Scientist: The target is a Rop-like protein from the Rhizobium/Agrobacterium group: MTMADLRNAGDKSATAALQEEILTRTKLHTEMVRRLINDPTVQPVELAGFLEDVANAYLSISEELSQIVKAAEER

The starting design is a 72-residue minibinder: SEEEIELALFIADLAKDDIVLLASKFGISKEQTLSLIDEGKEKMVSRMKEGASRQEALRDFFKEIFDAMLNN

How does it sit on the target?

Colleague: Its helices 1 and 3 lie against the target's helices. On binder helix 1, I11, L14, A15 and D18 gather around target Y58, while L21, L22, K25 and F26 cover a nonpolar patch including target V33, I37, L47 and L51. Binder helix 3 runs along the target from S66 to A48. All structures and outcomes here come from computation, with no experimental measurement.

Scientist: What does L9F/D13M/A15Q do on helix 1? Binder L9 and D13 have no consistent contacts, and A15 rests against target Y58.

Colleague: It is far inferior to the starting design by the score, and cannot be placed reliably on the target. Glutamine may be too large for the space beside Y58, but the mutations cannot be judged separately.

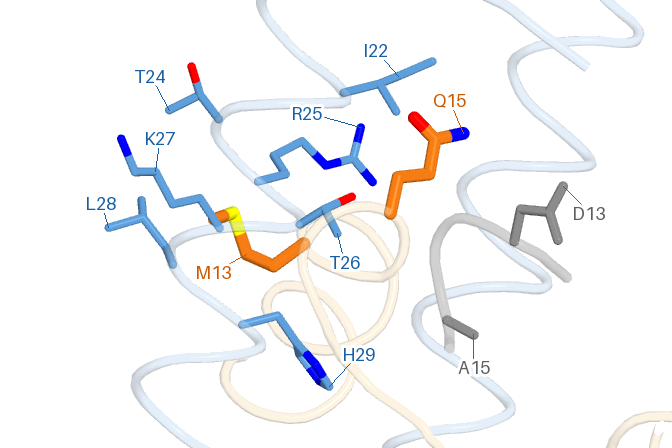
D13M and A15Q overlaid on the earlier pose near target I22, T26 and H29, with old side chains gray, new ones orange and target residues blue. The close-ups each come from a single predicted structure, whose polar contacts are dashed; the text goes by what most predictions agree on, which may be fewer bonds.

Scientist: And D17P, where the helix 1 aspartate only grazes target T30?

Colleague: It is predicted to be neutral and is not kept. Proline grazes T30 too. It usually strains a helix, but no penalty shows here.

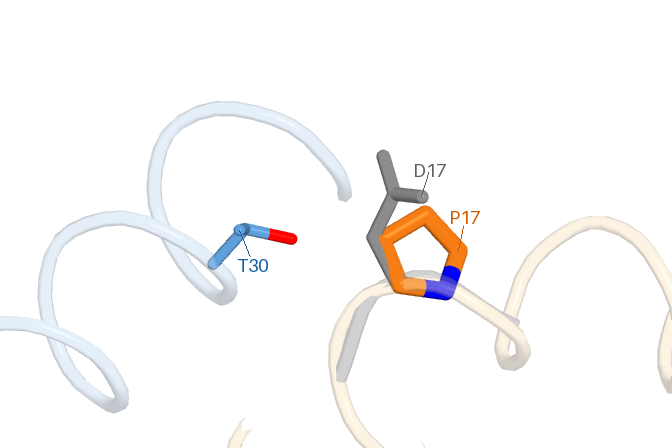
D17P beside target T30.

Scientist: Binder D18 hydrogen-bonds to target H29, T30 and Y58 and touches V33. What about D18I?

Colleague: Predicted binding is stronger, and this becomes the running best. Isoleucine lies against the same residues and also target V54. This partly nonpolar pocket probably suits a hydrocarbon better than a carboxylate, which is costly to remove from water.

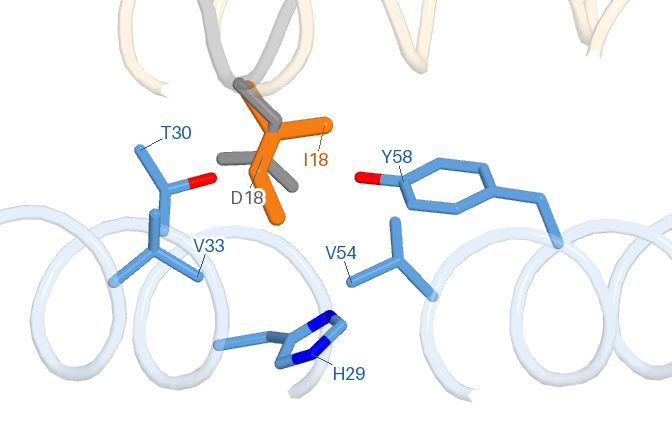
D18I among target H29, T30, V33, V54 and Y58.

Scientist: A turn along the helix, L21 meets target R34 and I37. How does L21A fare?

Colleague: It is predicted to be strongly deleterious. Alanine hardly reaches I37, and binder L14 and I18 lose contact with target Y58 and V54, respectively. Leucine's reach may help seat the whole helix.

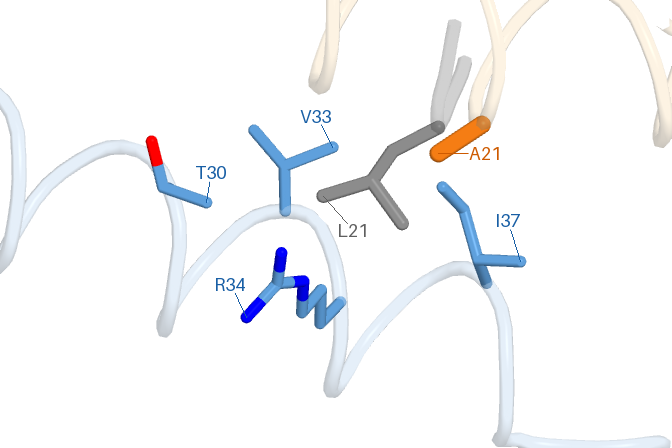
L21A near target V33, R34 and I37.

Scientist: What about I11M, at the helix 1 isoleucine touching target Y58, I61 and S62?

Colleague: Predicted binding is much weaker. Methionine keeps those partners and adds target L65, but binder L7 loses target L65 and S66. The longer, more flexible chain may disturb its neighbor's packing.

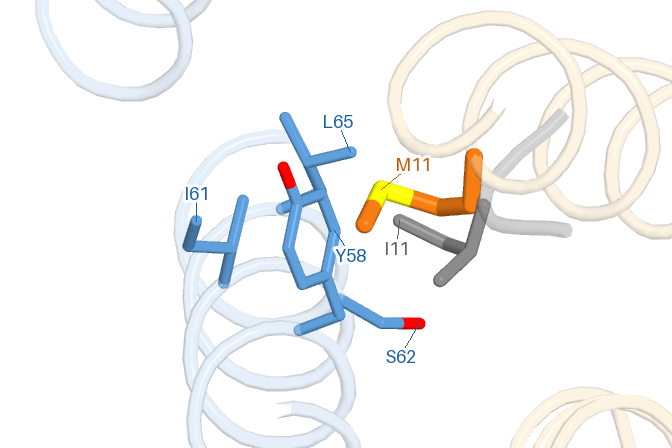
I11M with target Y58, I61, S62 and L65.

Scientist: On helix 3, F62 lies against target A55 and Y58. What happens with F62I?

Colleague: The variant is far inferior by the score, and no dependable pose emerges. A shorter, branched side chain probably cannot replace the ring's broad surface.

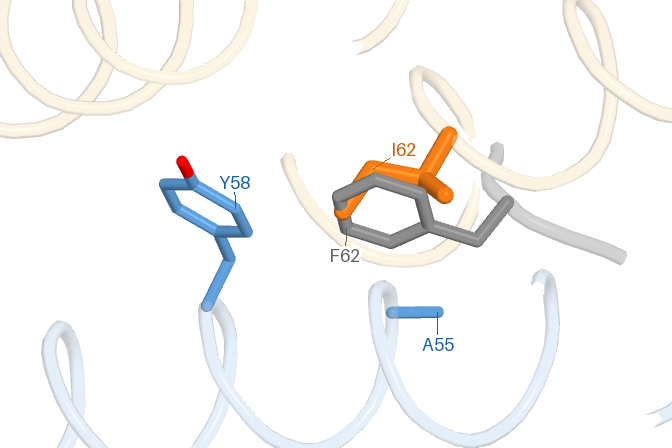
F62I beside target A55 and Y58.

Scientist: Binder L58, also on helix 3, just brushes target L59 and S62. And L58F?

Colleague: It is predicted to be strongly deleterious, with the binder's placement uncertain. There may be no room for a ring, either at the interface or within the binder.

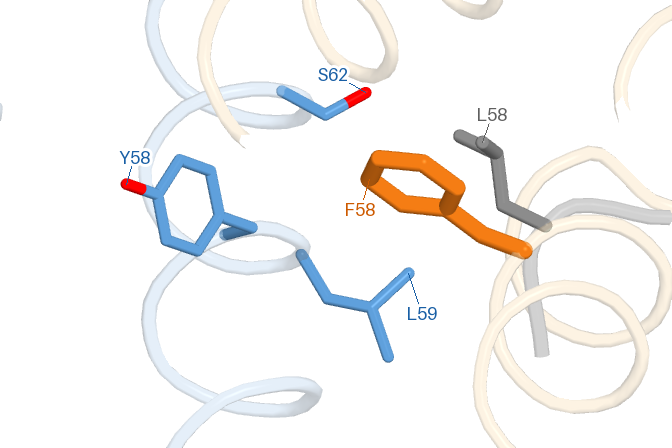
Binder L58F near target Y58, L59 and S62.

Scientist: Take L7F/Q55E/F66K. On helix 1, L7 touches target M1, L65 and S66. On helix 3, Q55 hydrogen-bonds to target S62 and the L59 backbone, and F66 covers target L51, V54 and A55.

Colleague: That is superior by the score, so all three join D18I in the running best. F7 sits against target S62 and L65. E55 touches target L59, though near the like charge of E63. K66 meets target A48 and forms a salt bridge with E52. Binder I11 and L14 also gain target I22. Altered packing or the charge pair could contribute, but no mutation is isolated.

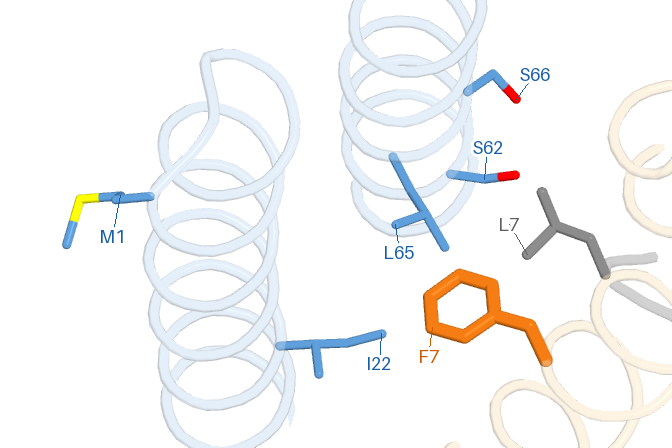
L7F with target M1, I22, S62, L65 and S66.

Scientist: R54 on helix 3 hydrogen-bonds to target S62 and S66. What does R54L do?

Colleague: Predicted binding is about unchanged, so arginine stays. Leucine rests on S62, and binder E4 picks up a hydrogen bond to S66, which may offset the lost ones.

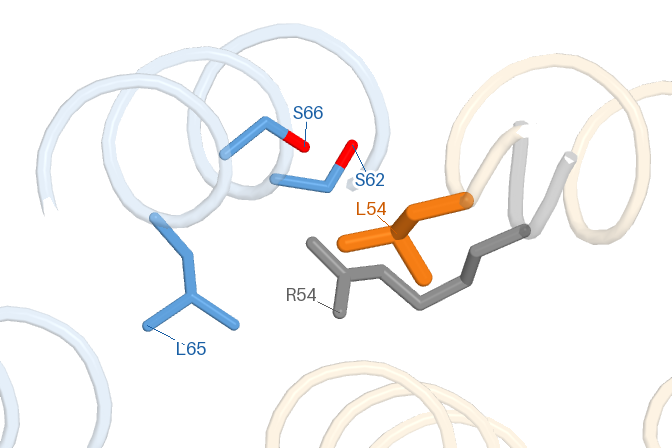
R54L near target S62, L65 and S66.

Scientist: How about F26G/I65V/K66W? F26 on helix 1 contacts target P44 and L47, I65 on helix 3 contacts target L51, and K66 touches target A48 and pairs with E52.

Colleague: Predicted binding is much weaker, and there is no trustworthy pose. Glycine removes a ring and can loosen a helix, valine shortens a side chain, and tryptophan trades charge for bulk. Any of these might matter.

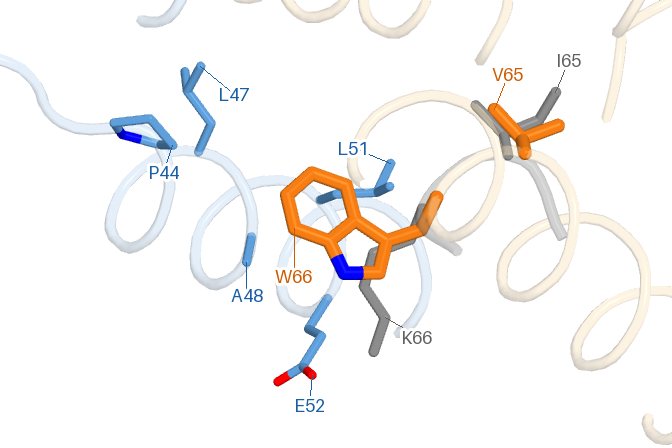
K66W and I65V near target A48, L51 and E52.

Scientist: E3, early in helix 1, has no lasting contact with the target. What about E3L?

Colleague: It is far inferior by the score. Leucine reaches target M1 and V69, and binder F7 changes partners, while binder I11 loses target I22 and binder E55 loses target L59. The new contacts may pull the binder into a poorer fit.

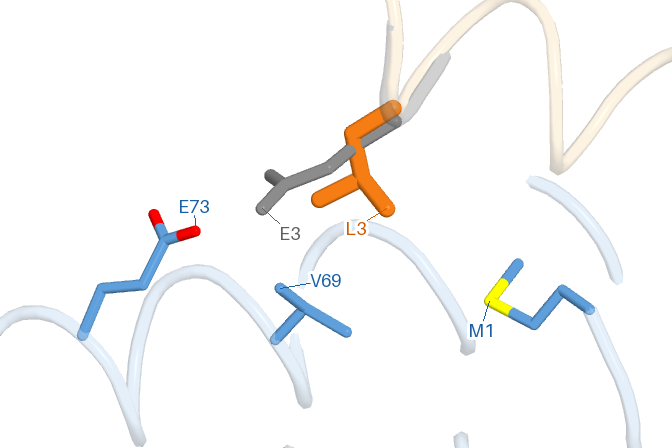
E3L near target M1, V69 and E73, with the old binder overlaid on the new pose.

Scientist: And L70R, where the leucine near the end of helix 3 sits on target A48?

Colleague: It is predicted to be strongly deleterious, leaving the pose unresolved. A long, charged side chain is probably a poor match for alanine's small nonpolar surface.

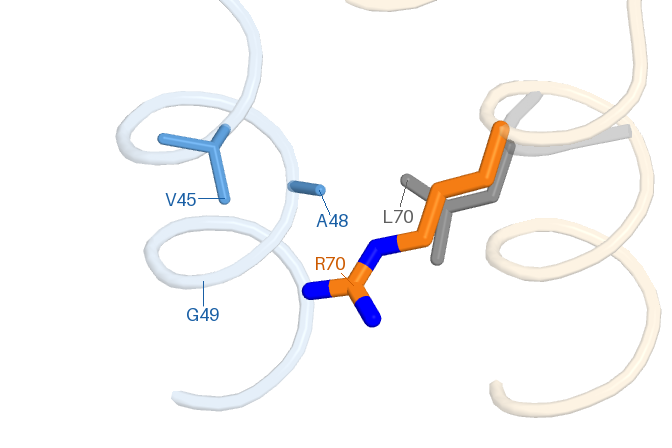
L70R near target V45, A48 and G49.

Scientist: K25 on helix 1 lies across target I37 and L47 and hydrogen-bonds to the I37 backbone. How does K25R compare?

Colleague: It is about level by the score, and lysine stays. Arginine preserves those contacts and also bonds to the backbone of target L36 and V42, with no evident benefit.

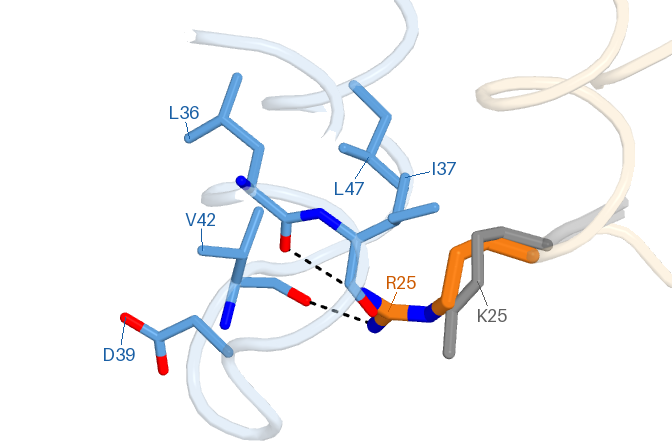
K25R with target L36, I37, V42 and L47.

Scientist: What if that lysine, with the same contacts, undergoes K25V?

Colleague: Predicted binding is weaker. Valine still touches target I37 and L47 but loses the backbone bond, and binder L22 loses target F50. Together with arginine, this suggests that a long chain ending in a hydrogen-bond donor suits the position.

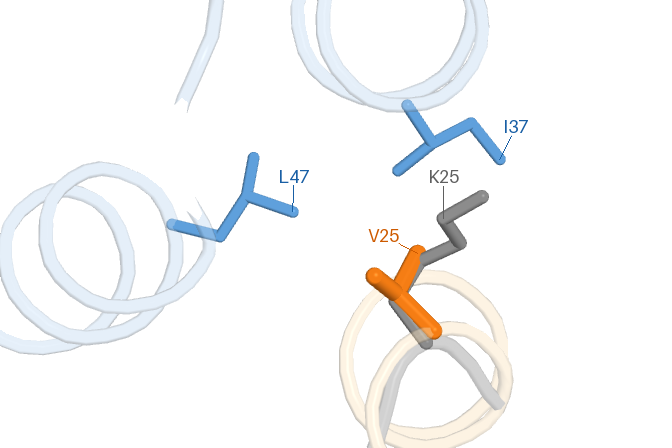
K25V beside target I37 and L47.

Scientist: In the running best, L14 on helix 1 touches target I22. What does L14S do?

Colleague: It is predicted to be beneficial and is carried forward. Serine only skims target I22, L23, T26 and Y58, but binder F7 gains target T15, L18 and Q19, while binder I18 loses target V54. A smaller residue may let the helix settle so that F7 fits more fully.

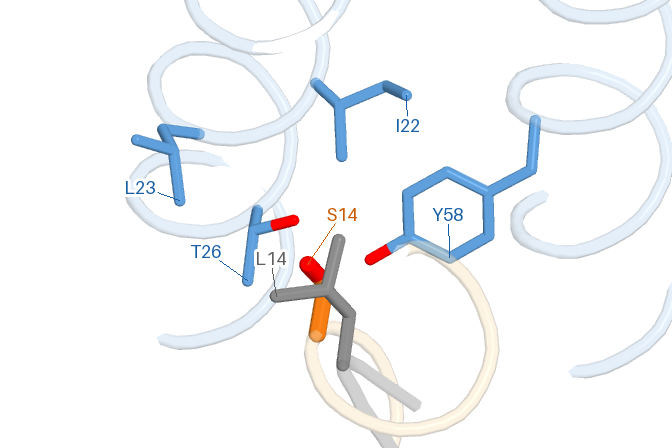
L14S among target I22, L23, T26 and Y58.

Scientist: Consider S14Y/K25Y/I65V. S14 has those light contacts, K25 still engages target I37 and L47, and I65 now just brushes target L51.

Colleague: It is far inferior to the running best by the score. Y14 presses on target I22, L23 and T26. Y25 contacts target I37, P44 and L47 and bonds to the V42 backbone, while V65 meets target L51. Binder F7 loses target T15, L18 and Q19, which fits the idea that bulk at position 14 displaces it, though the other mutations may contribute.

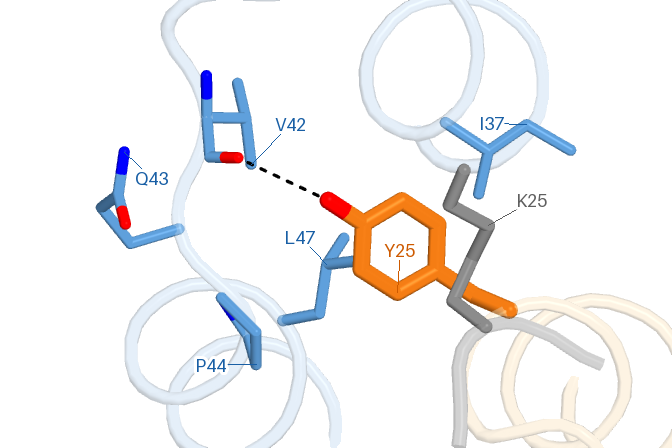
K25Y with target I37, V42, P44 and L47.

Scientist: And F7M/I18L/R54V? F7 contacts target T15, L18, Q19, I22, S62 and L65. Binder I18 touches target H29 and T30, and binder R54 bonds to target S62 and S66.

Colleague: It is predicted to be deleterious. M7 lacks the contacts with target T15 and S62, and binder L18 meets target H29, V33 and V54. Binder V54 touches target S62 without hydrogen bonding, and binder E55 loses its bonds to target S62 and the E63 backbone. Losing the ring or thinning this polar network may be responsible, although R54L alone is neutral.

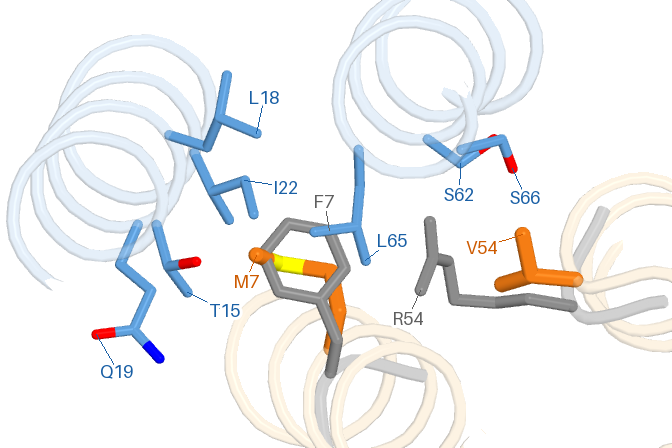
F7M and R54V near target T15, L18, Q19, I22, S62, L65 and S66.

Scientist: What about K66Y, at the helix 3 lysine paired with target E52?

Colleague: It is predicted to be neutral, so lysine remains. Tyrosine gives up the salt bridge and leans on target A48, suggesting that the charge pair is replaceable.

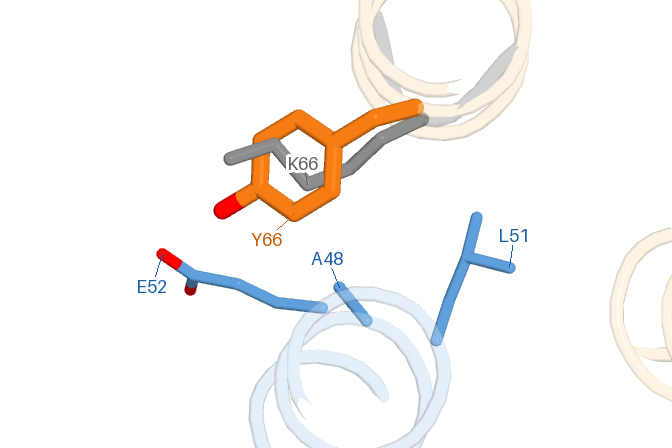
K66Y near target A48, L51 and E52.

Scientist: Which design is best overall?

Colleague: The one carrying L7F/L14S/D18I/Q55E/F66K. It is far superior to the start by the score, and its interface is predicted with confidence.

Its sequence is: SEEEIEFALFIADSAKDIIVLLASKFGISKEQTLSLIDEGKEKMVSRMKEGASREEALRDFFKEIKDAMLNN

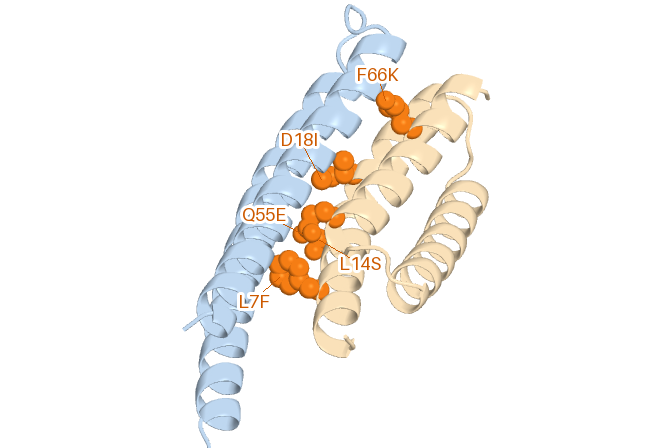
The final complex, with the target pale blue, the binder pale orange and side chains that differ from the start as orange spheres.

Scientist: So what does this target want from a binder?

Colleague: The predictions favor closely fitted nonpolar side chains. On binder helix 1, that means isoleucine at 11 against target I22 and Y58, isoleucine over aspartate at 18 beside target H29 and T30, and leucine at 21 over target V33 and I37. They favor a small residue at 14 and lysine or arginine at 25, reaching the target's backbone. Phenylalanine at 7 packs broadly, though its contribution is never isolated.

On helix 3, they favor phenylalanine at 62 against target A55 and Y58, and leucines at 58 and 70. Binder R54 and E55 hydrogen-bond around target S62 and S66, and binder K66 pairs with target E52, but position 54 tolerates leucine and 66 tolerates tyrosine.

They disfavor alanine at 21, valine at 25, isoleucine at 62, a ring at 58 and arginine at 70. They also disfavor mutations such as I11M and E3L, which gain contacts locally while existing ones are lost elsewhere.